# Side-chain swaps in a nanobody against a competence protein

The target is a competence protein from Actinomycetes, or possibly one domain of it.

Target sequence: MTHLSEALAHTADAAEALTVDLVDAVTTRGWRVATAESLTGGNVATVLSAAPGATSWFVGSVVSYSPEVKFGLLDVPRGPVVSAECAAQMARRTGELLGAELALALTGVGGPAPDEGEPAGTVWFAVAHPDGVRTVREVFDGDPPQVLTTAVARGLEILTAVAAHGPDAPVGHT

Starting nanobody: DVQLQESGGGLVQAGGSLRLSCAASGSIDDFFLMGWWRQAPGKEREFVARILGSGSTYLADSVKGRFTISIDSAENTLALQMNRLKPEDTAVYYCFAAGFDAYWGQGTQVTVSS

The two are predicted to dock like this:
């Protein structure tokens, strides 16, 4: 069992703490949420499904770990997958496919080696929202499990900001 | 392993203030989330406040406007400033931190007399 899975799985209170703002924003609007994951391997979905009342607002996730799933299922144009364009398409298509007003996508380089000319720790986030799509690029420090854990938390933070305030919301920077 | 140690609890009159601190044995910059939960006698533990690595804070409705959560990087501590305390705030307050692993402190008692 990896330390990442242990931290997320054993801390239902962490899931609540990470999602309280999101739950408030989406339930007030009657919105549903979907996710499209790559490097995080379903861990964002794990946190969301453990959140209070998830059955009413969380519809599901596409784990497009391999590029072929991105190109085929999510209609990402063939080419680099660590990019704003790939993240944006992952988010838009997943929202359409699953019937969600909000969709968070993550694609990146967990490491330890770089990929596509991007340093280890590079993650592109996208949130599809009725008013547009927000993309954010971050480069996280740490080994692959640390990058994955930080990406989960940061993705939820970005999703929450966009849910509450729209695609132009300030999201801060790490 | 990281150890979390709460301090600052005690007895205070209604309307008073207390500041709780949570010291970590490792760098608190390694956590993506830190927060406070509380448990009153005979009740389930409930969420109070949390702060993310980004600095984003959220507080439970029952304490909004009265409590403030913060990180003091120089002291390597998480803090909960509690103002205008009410008898219903009486509980054991627990520090929580999540990174690779999740850690709970041992708790500190806060008692608010009417």

The site spans two helical stretches of the target and its N-terminal loop. One stretch presents nonpolar A14, A17, L18 and V20 among acidic D13, D21 and D24, while the other runs from P145 through T149 and A153 to E157. The nanobody meets them with its three binding loops, the CDRs, and part of its framework. Its residues are numbered sequentially, without an antibody scheme.

Every structure and binding outcome here is a computer prediction rather than a measurement. Each variant is made from the running best, initially the starting nanobody, and compared with it.

## S56Y

The S56Y variant shows poorer predicted binding. In the binder's CDR2, S56 only grazes the target's E157. With tyrosine, the model cannot settle on a placement for the nanobody, so there are no new contacts to interpret. A large ring may be hard to accommodate at this edge of the interface. Serine stays.

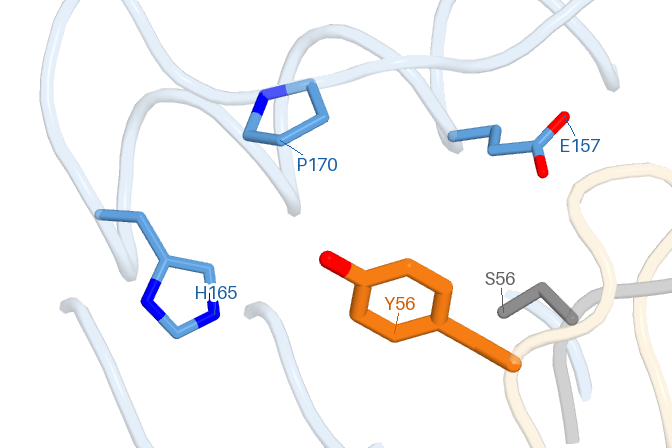
S56Y near the target's E157, H165 and P170, with the old side chain gray, the new one orange and target residues blue. Throughout, dashed lines are the polar contacts of just the one model drawn; the description keeps to bonds found in a majority of the models.

## L33Y

Modelled with the target, the L33Y variant appears to be a weaker binder. L33, in CDR1, rests against the target's A17 and L18, a nonpolar patch well suited to leucine. The tyrosine variant has no reliable docked arrangement, perhaps because its longer, rigid side chain crowds that patch. Leucine is kept.

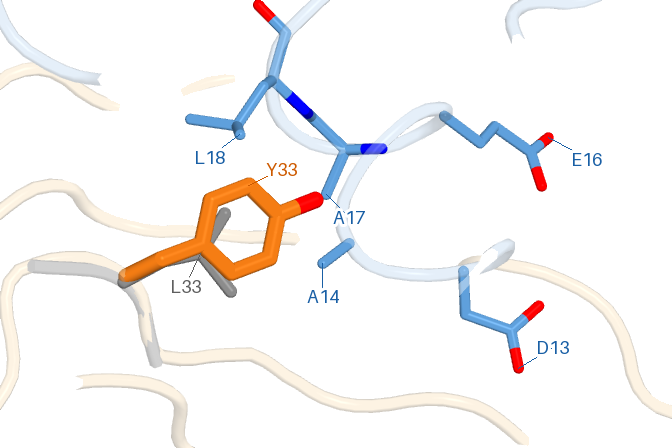
L33Y laid onto the earlier design's pose, with the target's D13, A14, E16, A17 and L18.

## F96M

With the running best as the baseline, F96M raises predicted affinity. At the base of CDR3, F96 lies against the target's T11 and A14. Methionine keeps only A14, but the binder's L33 now reaches A14 too. A flexible chain in place of a ring may let the neighbouring side chains settle more closely around the helix. M96 is carried forward.

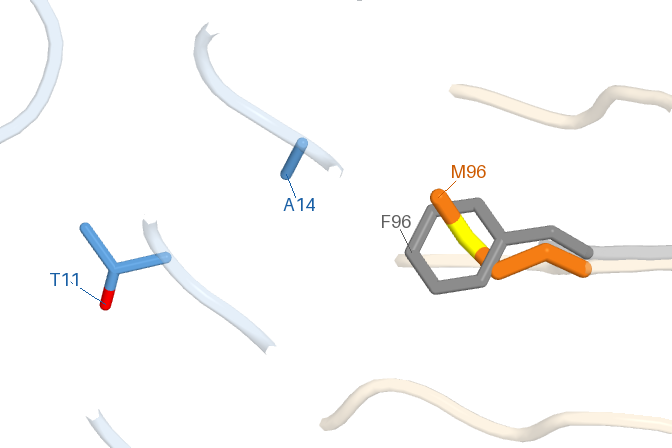
F96M beside the target's T11 and A14.

## A98S

The prediction for A98S places it far below the running best. A98, in CDR3, has no consistent contact with the target, yet serine leaves the complex without a dependable model. The contacts do not explain this. One possibility is that the added hydroxyl sits somewhere sheltered without a hydrogen-bond partner. Alanine stays.

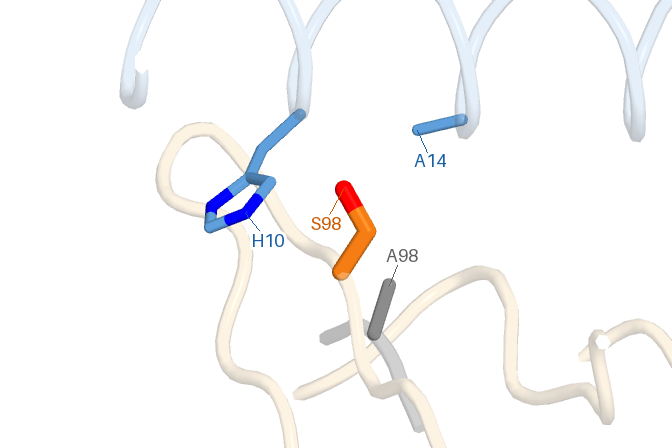
A98S with the target's H10 and A14.

## A102V

With A102V, predicted binding improves over the running best. A102, in CDR3, touches the target's T11 in the starting design but has no lasting contact in the running best. Valine reaches the target's H10, suggesting that its branched nonpolar side chain fills space that alanine leaves open. V102 joins M96 in the running best.

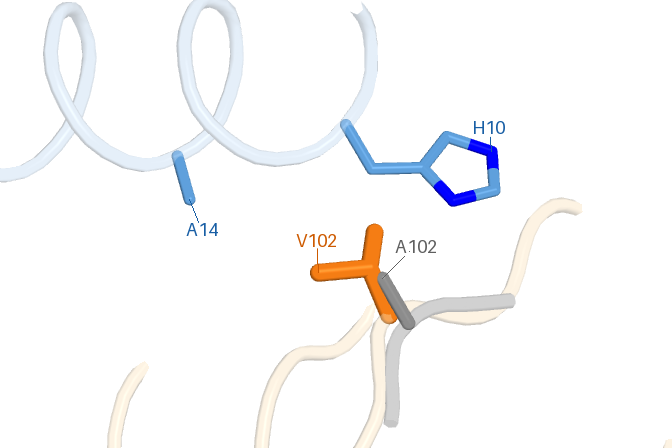
A102V beside the target's H10 and A14.

## L52Y

Against the running best, L52Y is predicted to bind far more weakly. L52, in CDR2, leans on the target's E157, whose side-chain carbons can offer a nonpolar surface despite the charged tip. With tyrosine, no convincing binding geometry emerges. The space probably suits leucine better than a long ring, and L52 remains.

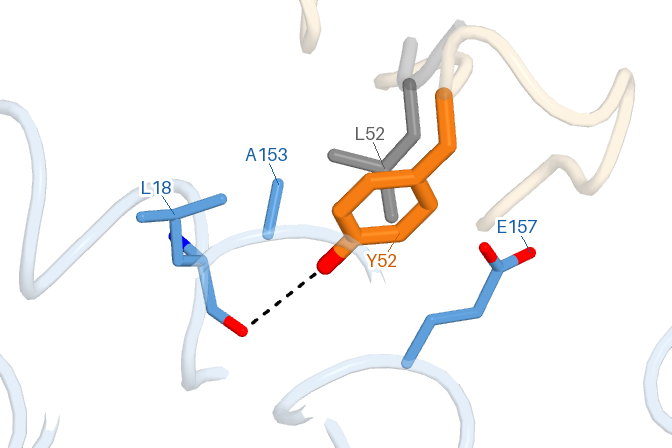
L52Y with the target's L18, A153 and E157.

## F32A

The F32A variant shows much better predicted binding. F32, in CDR1, contacts the target's L18, T149 and A153, spanning both helical stretches, whereas alanine touches only T149. Lost contacts cannot by themselves explain a gain. The ring may act as a wedge that strains the loop or holds the nanobody off the surface, a reminder that touching the target need not help binding. A32 is carried forward.

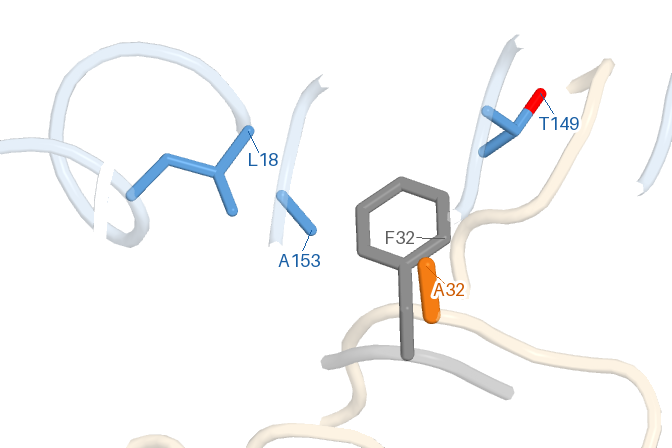
F32A beside the target's L18, T149 and A153.

## F100L

In the modelled complex, the F100L variant seems a weaker binder. F100, in CDR3, sits against the target's P145, a natural pairing because aromatic faces interact well with proline rings. Leucine keeps that contact and adds the target's T149. Its wider reach may come with a poorer fit, though the contacts alone do not account for the decline. F100 stays.

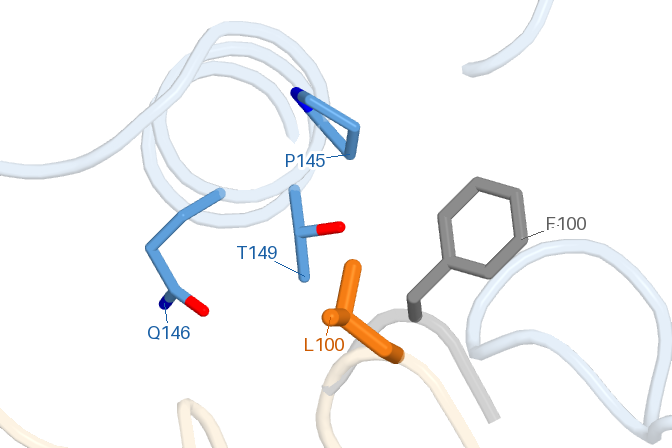
F100L with the target's P145, Q146 and T149.

## Y58F

Y58F keeps predicted affinity at about the level of the running best. Y58, in CDR2, covers the target's V20 and D21 and hydrogen-bonds to D24. Phenylalanine preserves the ring contacts and loses the bond. That bond therefore appears to add little, as is common where water can satisfy both partners. With no clear gain, tyrosine is retained.

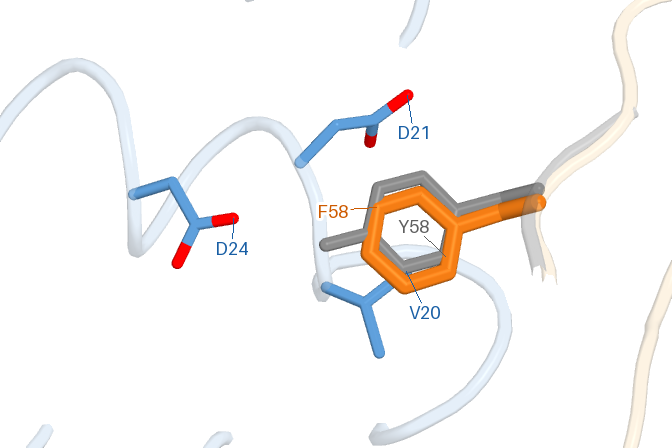
Y58F beside the target's V20, D21 and D24.

## S54Y

S54Y falls far below the running best in predicted binding. S54, in CDR2, hydrogen-bonds to the target's E157. Tyrosine gives up that bond and reaches the target's F140 and R154 instead, while the binder's S56 comes up against E157. These contacts apparently do not compensate, suggesting that a hydroxyl close to the backbone is better placed for the glutamate. S54 is kept.

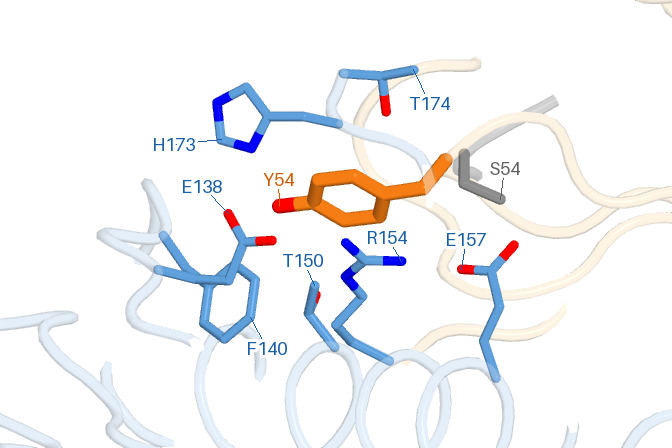
S54Y among the target's E138, F140, T150, R154, E157, H173 and T174.

## R50K

With R50K, predicted binding deteriorates sharply. R50, in CDR2, forms a salt bridge with the target's D21, lies against A17 and hydrogen-bonds to the backbone of A17. Lysine preserves the positive charge, but the model no longer positions the binder with confidence. Arginine's longer reach and broad guanidinium group are probably needed to engage acid and backbone together. R50 stays.

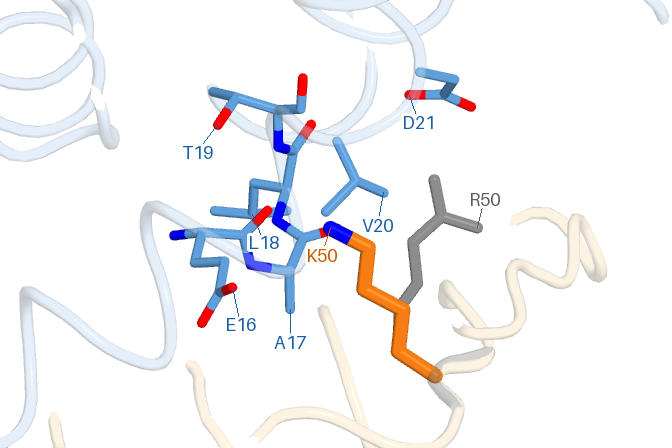
R50K laid onto the earlier design's pose, with the target's E16, A17, L18, T19, V20 and D21.

## F100V

Compared with the running best, F100V is predicted to be roughly equivalent. Like phenylalanine, valine touches the target's P145, and it also meets Q146. An aromatic ring thus seems dispensable at this CDR3 position. Since leucine fares worse and valine does not, shape may matter more than size. The running best keeps F100.

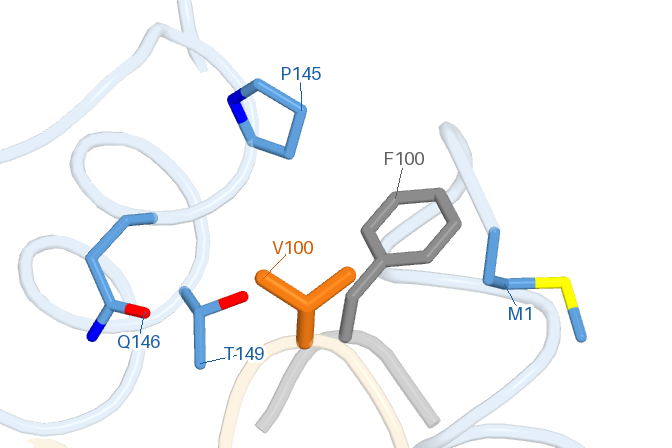
F100V with the target's M1, P145, Q146 and T149.

## L33G

The L33G variant shows far poorer predicted binding. In the running best, L33 covers the target's A14, A17 and L18. Glycine removes the side chain, and no trustworthy complex results. It plausibly leaves a hole over this nonpolar patch and may also loosen CDR1. Leucine remains.

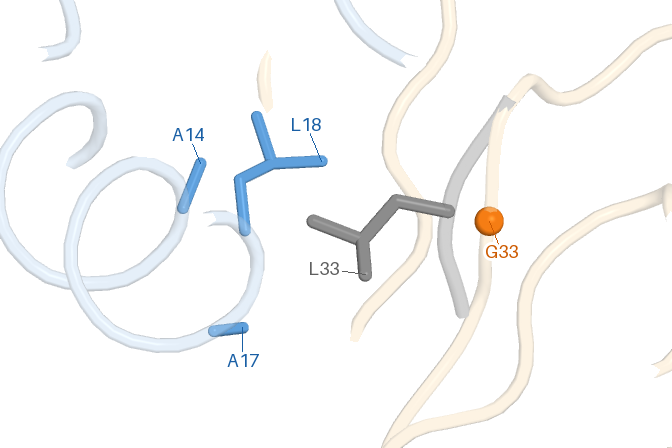
L33G laid onto the earlier design's pose, with the target's A14, A17 and L18.

## L33M

Modelled against the target, the L33M variant also looks like a weaker binder than the running best. Methionine meets the same target residues as leucine, A14, A17 and L18, so the contacts do not explain the difference. Taken with tyrosine and glycine, the result suggests that the patch prefers leucine's size and branched shape. L33 is retained.

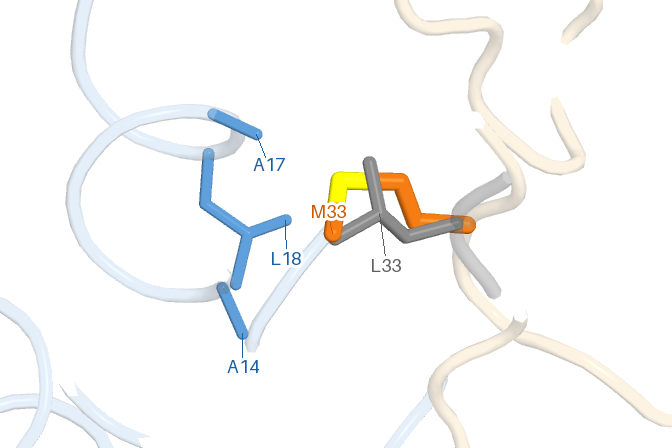
L33M beside the target's A14, A17 and L18.

## F100P

Relative to the running best, F100P raises predicted affinity. Proline keeps phenylalanine's contact with the target's P145, adds Q146 and makes a backbone-to-backbone hydrogen bond with the target's L8. The binder's D30 also gains a hydrogen bond to Q146 that involves the backbone. Valine reaches Q146 without improving the prediction, so the benefit more likely comes from proline holding CDR3 in a shape that supports these bonds. P100 is carried forward.

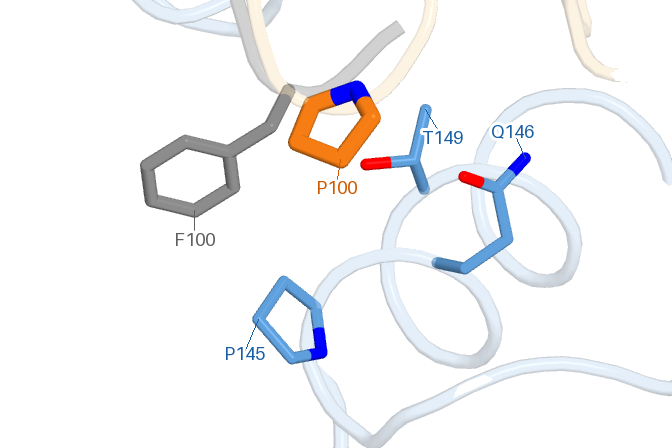
F100P with the target's P145, Q146 and T149.

## The final design

The best design overall is F32A/F96M/F100P/A102V. It is predicted to bind far better than the starting nanobody, and its interface is modelled with confidence.

Final sequence: DVQLQESGGGLVQAGGSLRLSCAASGSIDDFALMGWWRQAPGKEREFVARILGSGSTYLADSVKGRFTISIDSAENTLALQMNRLKPEDTAVYYCMAAGPDVYWGQGTQVTVSS

Some contacts have shifted along the way. The binder's A32 no longer touches the target steadily, while its A98 now meets the target's L8. V102 lies against the target's L8 and T11 and pairs its backbone with that of E6.

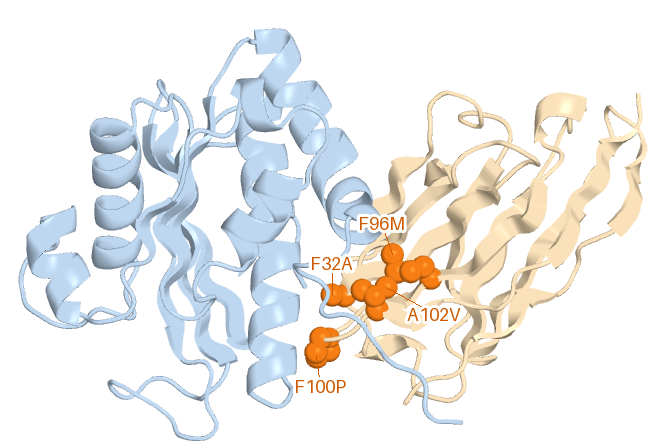
The whole final complex, with the target pale blue, the binder pale orange and the side chains that differ from the start as orange spheres.

## What this target wants from a binder

The predictions favor leucine at binder position 33, over the target's A14, A17 and L18, and arginine at 50, linking the target's D21 and A17. Beside the target's E157, they favor leucine at 52 and serine at 54. Either tyrosine or phenylalanine serves at 58, over the target's V20 and D21. The binder's W37, R45, F47 and W104 engage the target's D13 or A17 in both the starting and final models, but their importance is untested.

In CDR3, the predictions favor flexible methionine at 96, alanine at 98, proline at 100 and valine at 102, with the loop's backbone hydrogen-bonded to the target's N-terminal segment. In CDR1, alanine is much preferred to phenylalanine at 32.

They argue against tyrosine at 33, 52, 54 or 56, glycine or methionine at 33, and leucine at 100. Even the seemingly conservative swaps R50K and A98S carry large predicted costs. Across this site, the models appear to reward a close fit more than added bulk.